The target is a surface antigen domain-containing protein from Azospirillum.

Target sequence: MRTLLSLALATICAAQLFATNPAQAQFGLFLRNRGDLQFTDEDWQLFRDAVIKTLEEPNAGNRTEWQNPKTNMHGDVFVENTLQIEGAPCARLRARIVRTEENIRRLTFCRDAGGRWAIAPD

Starting minibinder: MKTQEEIFAAIAEEMVEEFGFSPLFGIQFALILLLIVDATPEEKRRAVERLREVMKRDYPEEAEEIDALFERYRPRLQ

This is the structural model for those sequences.
Amino acid sequence: MRTLLSLALATICAAQLFATNPAQAQFGLFLRNRGDLQFTDEDWQLFRDAVIKTLEEPNAGNRTEWQNPKTNMHGDVFVENTLQIEGAPCARLRARIVRTEENIRRLTFCRDAGGRWAIAPD
Amino acid sequence: MKTQEEIFAAIAEEMVEEFGFSPLFGIQFALILLLIVDATPEEKRRAVERLREVMKRDYPEEAEEIDALFERYRPRLQ
């Protein structure tokens, strides 16, 4: 058996495994929570209302907390920063959704010329 | 580049593929965002149709549950 040839092939495979390094493993652990997470109608409405309220004052540092004691679903919506994209004023929001583990999603909302919110592409 | 109606489908898929949520949760999240952006009724209809089409195409084992979810949310998508 040629262990040196096996080590060379393992090194190439290990490089591919290094592309699945601890950062990807962390995302995998984060993903463990996903299969059973679902909003009830009340959770859905509470989260939606929190985003709307936050966007009423879209300034860095604004935060709206929300909680459903019936389901223990809770979280907050937080304005991390503002920016301009192609001349449009935008707010970058961090949505934190928690039931048992923390789930974080970032979104950028931009205000059009009519003052309405749109989501920034990509 | 994606159109506005494509953005909601892209977000739902990202929730699944990048963040590992279920297709149903990804759809719920995308529908929240669709209703926040104050889309016209026509824009909502197109985005809902596209979201449903993409998610059933890409997650066919969930297609019946996806259809049931959109029927559950139908009154909110008026």
């Amino acid at each position: 058996m040629r262990t040196l040839l096996s080590l060379a092939l393992a090194t190439i495979c290990a490089a591919q495994l290094f592309a699945t390094n601890p950062a990807q493993a962390q995302f995998g652990l984060f993903l463990r929570n996903r299969g059973d997470l679902q909003f009830t109608d009340e959770d859905w409405q509470l989260f939606r209302d929190a985003v709307i309220k936050t966007l009423e004052e879209p300034n860095a540092g604004n935060r709206t907390e929300w909680q459903n004691p019936k389901t223990n679903m809770h979280g907050d919506v937080f304005v991390e920063n503002t920016l301009q994209i192609e001349g449009a004023p935008c707010a970058r929001l961090r949505a934190r959704i928690v039931r048992t583990e923390e789930n974080i999603r970032r979104l950028t909302f931009c205000r059009d010329a009519g003052g309405r919110w749109a989501i920034a592409p990509d | 580049m994606k159109t506005q109606e494509e953005i909601f489908a892209a977000i739902a898929e990202e929730m699944v593929e990048e963040f590992g949520f279920s297709p149903l949760f990804g759809i719920q999240f995308a529908l929240i965002l669709l209703l926040i952006v104050d889309a016209t009724p026509e824009e909502k209809r197109r985005a809902v149709e596209r979201l449903r089409e993409v998610m059933k195409r890409d997650y066919p084992e969930e297609a019946e549950e996806i259809d049931a979810l959109f029927e559950r949310y139908r009154p909110r998508l008026q």

All structures and binding outcomes here are computed predictions, not measurements.

Round 1 tries I7V, which scores level with the starting design, so the start remains the incumbent. In the binder's first helix, I7 rests against the target's I119 and P121. Valine, one carbon shorter, keeps P121 but no longer reaches I119. The binder's F8 and I11 also cover I119, which may be why the loss goes unpunished.

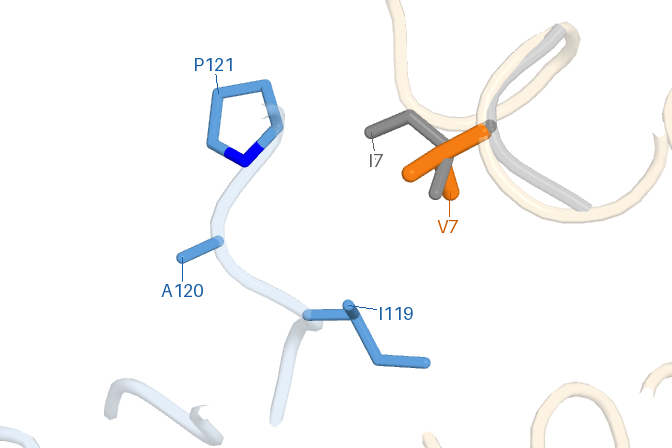
I7V beside target I119, A120 and P121, with the old side chain in gray, the new one in orange and the target's residues in blue. Each close-up shows one of several predicted models, with close polar atoms joined by dashes; the discussion ignores those that don't recur across predictions.

Round 2 is Q28F, and predicted binding is much weaker. Q28, in the binder's second helix, lies against target F39 and hydrogen bonds to its backbone, while its own backbone bonds to target W44. With phenylalanine, the model cannot place the binder reliably. A rigid ring may not fit here, and it has no polar group to offer the target's backbone.

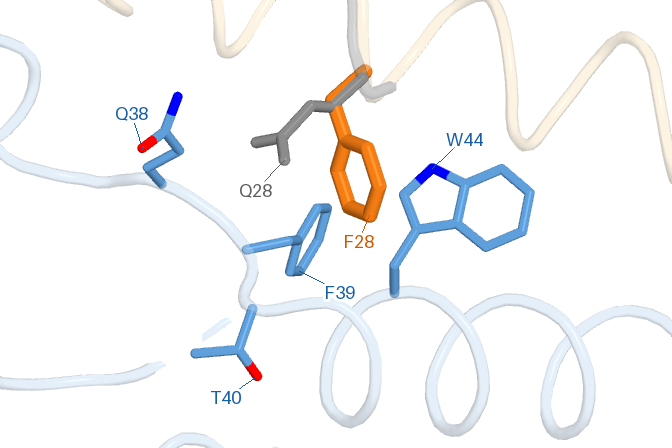
Q28F, laid onto the earlier design's pose, near target Q38, F39, T40 and W44.

Round 3 puts Q28I at the same site and comes out behind in the prediction. Isoleucine keeps none of glutamine's links to F39 and W44, and the binder shifts on the target. Binder F25 loses target Q38, and binder E14 ends up near the like-charged target D122, although binder V37 gains target F109. A branched hydrophobic side chain seems a poor substitute for a slim, flexible, polar one.

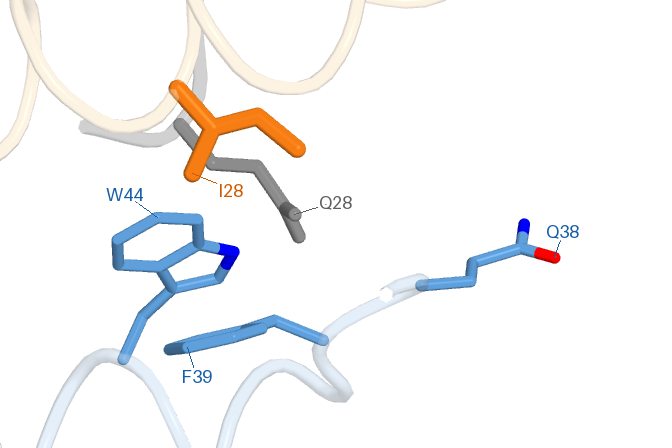
Q28I with target Q38, F39 and W44.

In round 4, D38P scores far below the incumbent. Binder D38 sits in the loop after the second helix and only grazes target R116, yet the proline variant has no dependable predicted binding mode. So light a contact hardly explains the drop. Proline restricts the backbone and removes its NH, so my guess is that it distorts the exit from the helix.

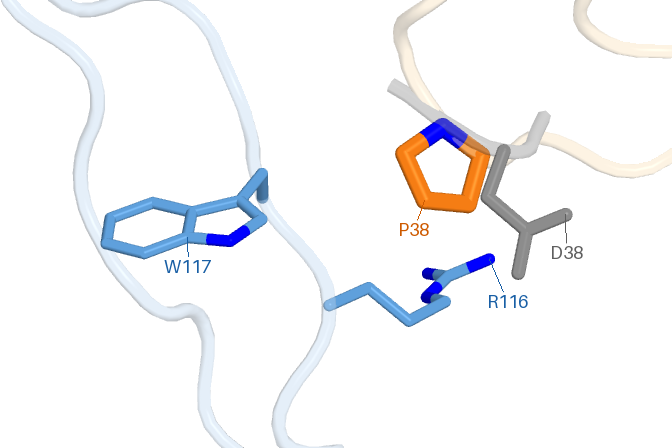
D38P next to target R116 and W117.

Round 5, Q4L, makes predicted binding much weaker. Near the start of the first helix, binder Q4 hydrogen bonds to the backbone of target I119, which belongs to a strand. Leucine is similar in size but cannot make that bond, and the model no longer settles on a complex. This suggests that an exposed strand backbone needs a polar partner, even among hydrophobic side chains.

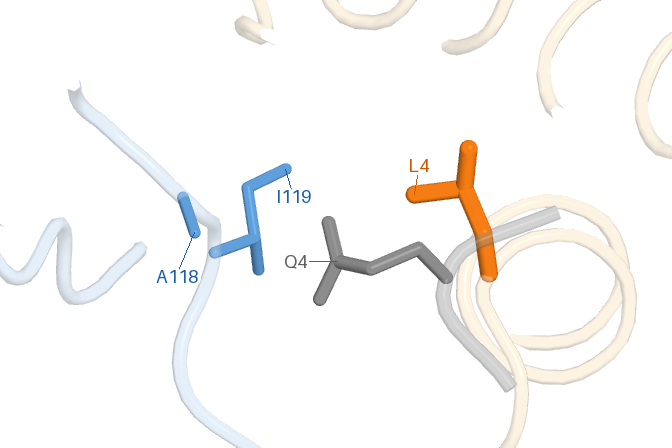
Q4L beside target A118 and I119.

With F25A in round 6, the design comes out far behind in the prediction. The ring of F25, on the binder's second helix, lies against a target loop at L37, Q38 and F39. Alanine leaves only a methyl group in its place, and the binder's placement becomes uncertain. The ring probably supplies buried hydrophobic surface that its neighbors cannot replace.

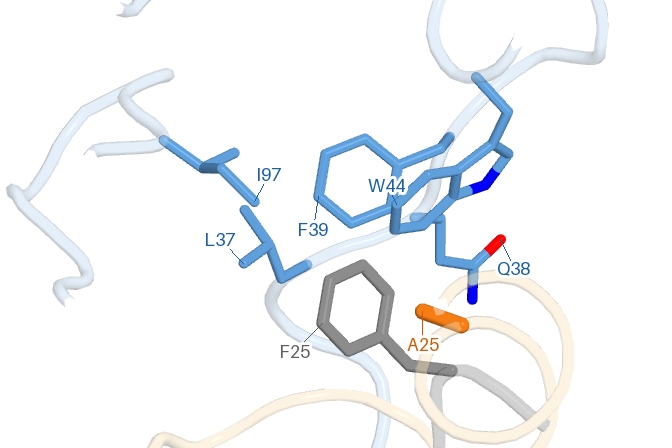
F25A among target L37, Q38, F39, W44 and I97.

Round 7 tests Q4E, which scores far below the incumbent, again without a trustworthy complex. Glutamate has nearly the shape of glutamine, but its charged carboxylate can only accept hydrogen bonds. If Q4 donates its bond to the backbone carbonyl of target I119, that would account for both this result and Q4L: neither replacement has a side-chain donor.

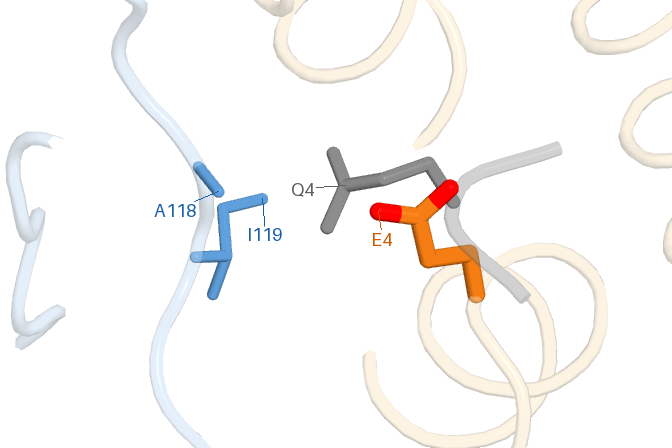
Q4E beside target A118 and I119.

Round 8 brings I36V, and predicted binding is stronger. Near the end of the binder's second helix, I36 meets a hydrophobic patch formed by target V51, I52 and F109. Valine keeps V51 and F109 but lets go of I52. Meanwhile binder V37 trades target I119 for F109, and binder Q28 settles against target W44. The smaller side chain may let the helix seat more comfortably. I36V is carried forward as the new incumbent.

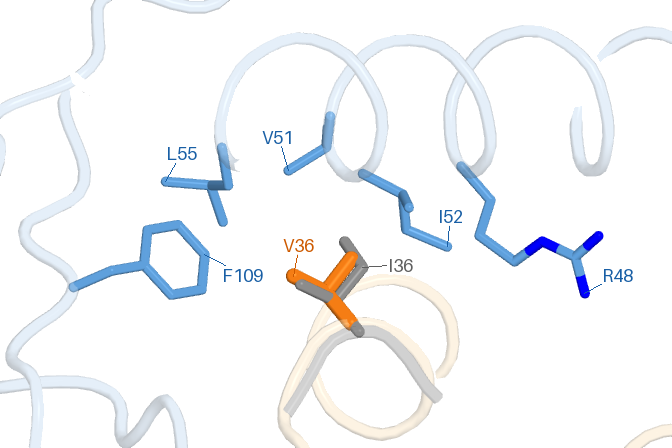
I36V with target R48, V51, I52, L55 and F109.

Round 9 adds R72K, which scores above the I36V design. From the binder's fourth helix, either residue forms a salt bridge with target D41, so the visible changes lie elsewhere. Binder F25 and F29 both gain target W44, and the backbone of binder L35 gains a hydrogen bond to target R48. In exchange, F25 leaves target Q38, and binder Q28 loses both its packing and its hydrogen bond with target F39.

Perhaps the slimmer lysine lets the second helix close around W44 while preserving the charge pair. The incumbent is now I36V+R72K.

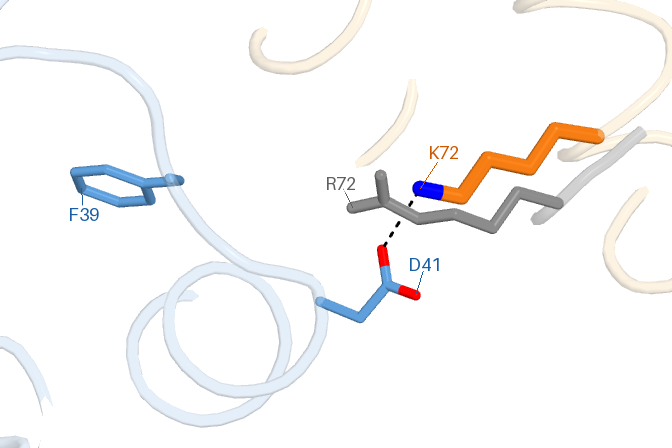
R72K near target F39 and D41.

In round 10, L24F comes out behind in the prediction. L24, in the binder's second helix, has no consistent partner on the target, whereas phenylalanine reaches target Q38. The rearrangement of round 9 then reverses: F25 and Q28 return to target Q38 and F39, F25 and F29 leave target W44, and L35 loses its bond to target R48. The new ring appears to draw the binder toward the loop at the cost of a better grip on the target's helix.

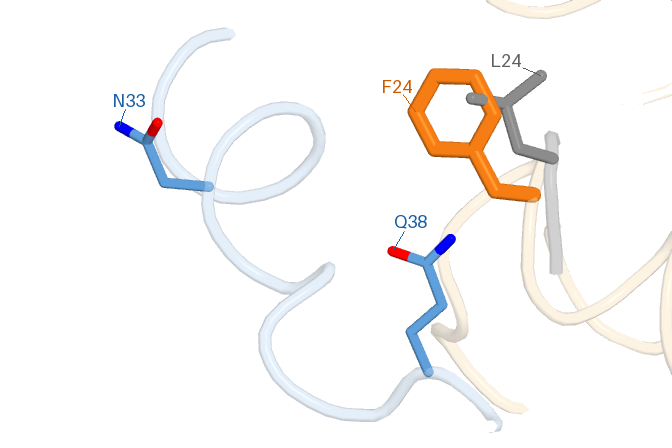
L24F near target N33 and Q38.

Round 11, E62R, leaves predicted binding essentially unchanged, and the mutation is not kept. E62, in the binder's fourth helix, just brushes target N33, and arginine finds no lasting partner. Binder I11 picks up target L107 with no evident benefit. Tolerating a full charge reversal suggests that this position lies outside the working interface.

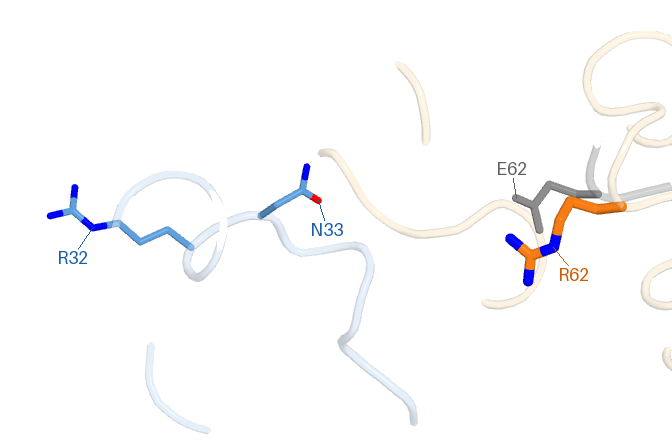
E62R near target R32 and N33.

F19H, in round 12, scores about even with the incumbent, which stays. At the end of the binder's first helix, F19 lies against target R105, and histidine does the same. A backbone hydrogen bond also appears between binder G20 and target G35. Flat rings pair well with arginine, and here a smaller, more polar ring seems to serve equally well.

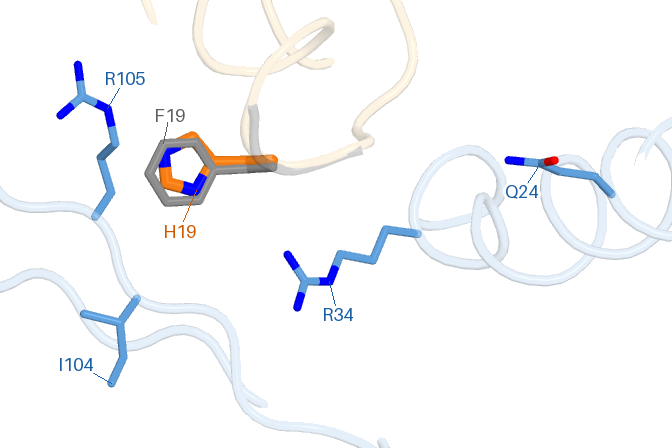
F19H with target Q24, R34, I104 and R105.

Round 13 tries V36T, and predicted binding is much weaker. In the current incumbent, V36 touches target V51 and I52, while threonine holds only V51. Binder D38 gains contact with target R116 and hydrogen bonds to the backbone of target W117, and binder R76 moves clear of the like-charged target R48, but these do not compensate.

Threonine is nearly valine's shape, with a hydroxyl replacing a methyl, so the likely cost is burying a polar group in a hydrophobic patch. Taken with I36V, the site seems to prefer something both compact and nonpolar.

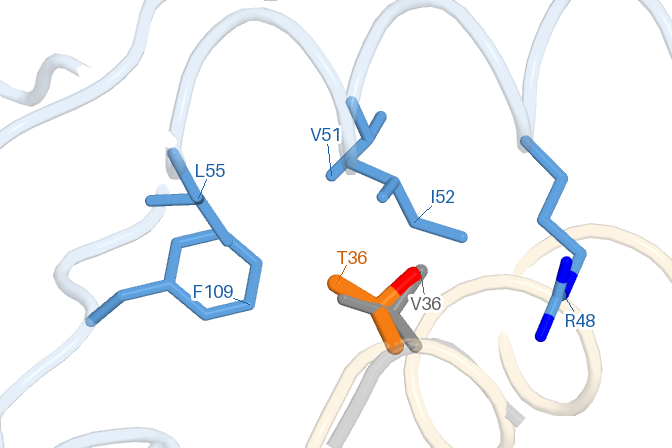
V36T with target R48, V51, I52, L55 and F109.

Round 14, Q28W, comes out far behind in the prediction. By now binder Q28 simply rests against target W44, and with tryptophan the model finds no convincing arrangement. Since the incumbent does without the hydrogen bond to F39, shape is the better common explanation for position 28: both aromatic rings cost a great deal, and branched isoleucine costs less.

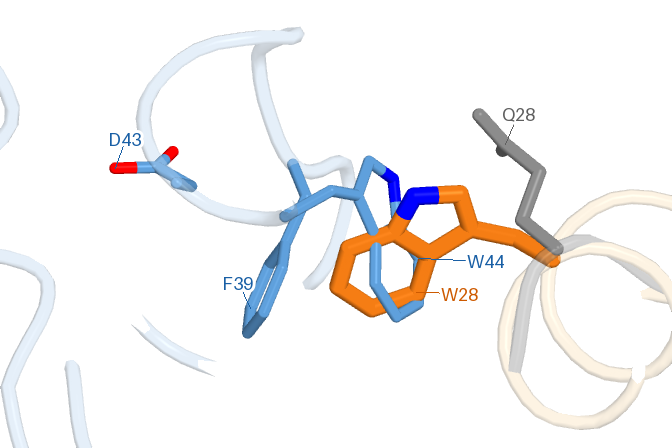
Q28W, laid onto the earlier design's pose, near target F39, D43 and W44.

In round 15, V16L scores far below the incumbent. V16, in the binder's first helix, makes no regular contact with the target, yet leucine leaves the predicted complex unreliable. The interface contacts do not explain this. The extra carbon might disturb packing within the binder itself.

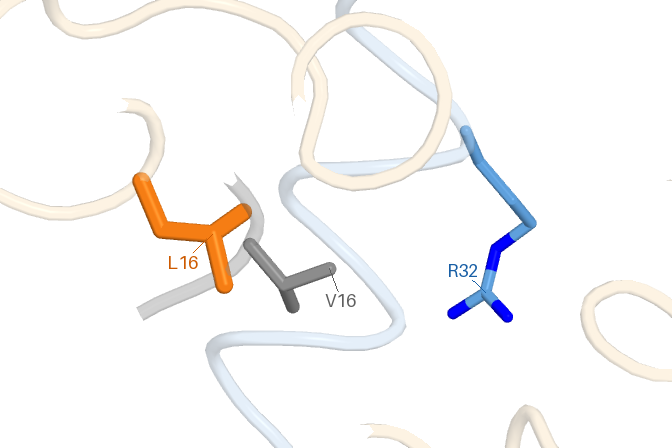
V16L with target R32.

Round 16 is F21N, for which predicted binding is weaker. F21, in the loop between the binder's first two helices, touches target L37 and N103. Asparagine hydrogen bonds to N103 but gives up L37. Binder F19 slides from target R105 to N103 and I104, and binder F25 and F29 both lose target W44, though F25 gains target I97. The hydrogen bond apparently cannot replace the ring's role in positioning its aromatic neighbors.

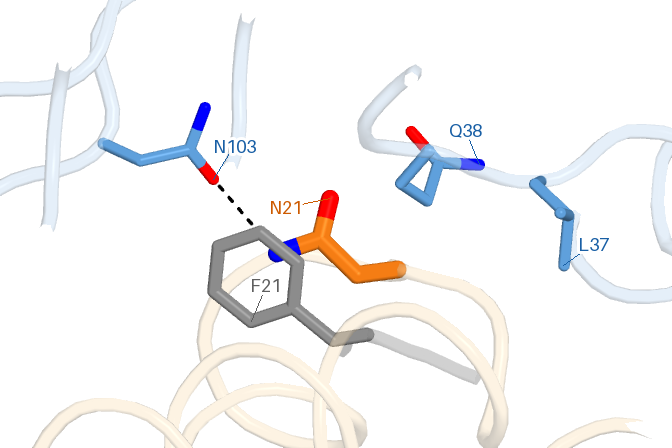
F21N with target L37, Q38 and N103.

Round 17, M1Y, comes out neither ahead nor behind in the prediction and is not adopted. The binder's N-terminal methionine only skims target E86, and tyrosine forms no persistent contact. Chain ends are often mobile, so a larger side chain here probably has little to hold on to.

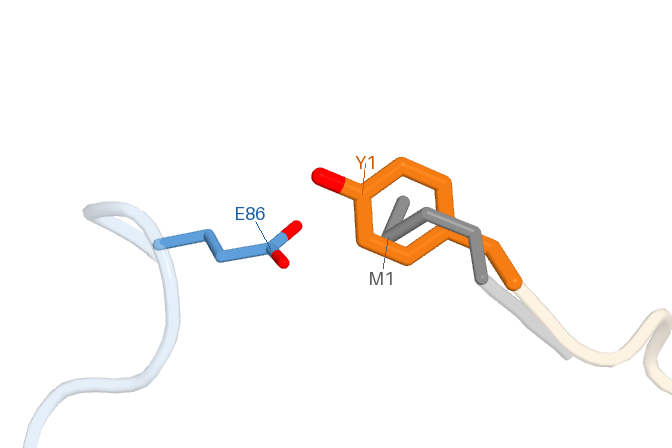
M1Y near target E86.

In round 18, I32A scores on a par with the incumbent, which stays in place. I32, in the middle of the binder's second helix, touches target W44, F47 and R48, and alanine still reaches the same residues. The backbone bond from binder L35 to target R48 is lost. The helices may run so close here that a methyl group is enough, so a central position need not require a large side chain.

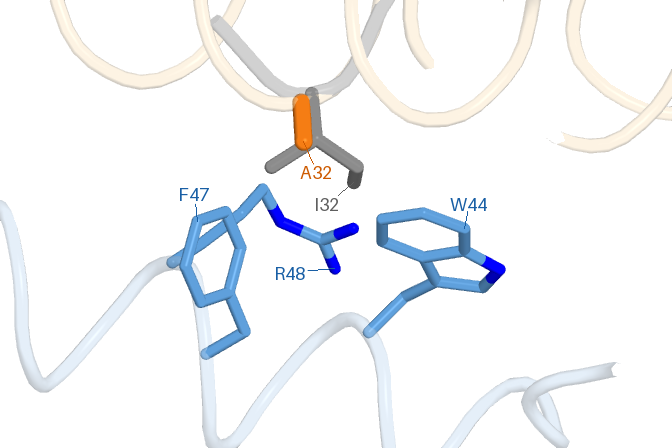
I32A against target W44, F47 and R48.

The best design overall is I36V+R72K, which scores far above the start and has a confidently predicted interface.

Final sequence: MKTQEEIFAAIAEEMVEEFGFSPLFGIQFALILLLVVDATPEEKRRAVERLREVMKRDYPEEAEEIDALFEKYRPRLQ

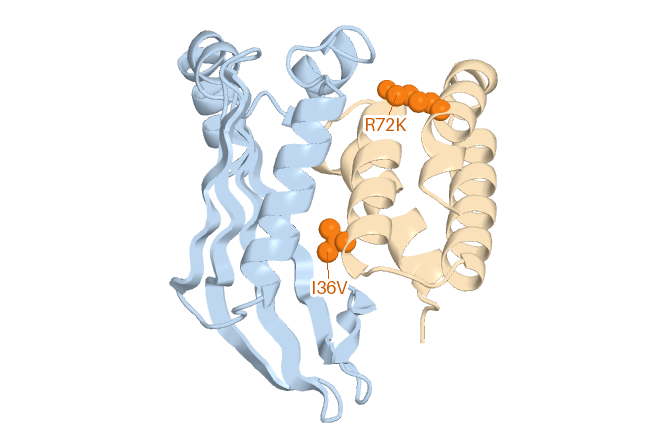
The whole final complex, with the target in pale blue, the binder in pale orange and the side chains that differ from the start as orange spheres.

What the predictions favor against this target is a largely hydrophobic helix laid between the target's W44 to I52 helix and its strands. Binder F25, Q28, F29 and position 32 gather around target W44, while binder L33 and V37 cover the strands at L107, I119, F109 and W117. Position 25 needs more than alanine, and phenylalanine also does better than asparagine at 21, beside target L37. Position 36, facing target V51 and I52, does best with a small nonpolar side chain. Position 28 favors slim glutamine, and 32 accepts either isoleucine or alanine.

Around that core, the predictions favor a hydrogen bond donor at binder position 4 for the backbone of target I119, and lysine over arginine at 72 for target D41. Target R105 is met by binder E14 and by a ring at 19, either phenylalanine or histidine. The final model also pairs binder E43 with target R116, though neither salt bridge, from E14 or E43, is tested directly. Binder positions 1, 7 and 62 tolerate the mutations tried.

The changes to avoid, by these predictions, are a polar group at binder position 36, aromatic or branched side chains at 28, loss of the donor at 4, proline at 38, leucine at 16, and a ring at 24 that gains the target's loop while giving up W44.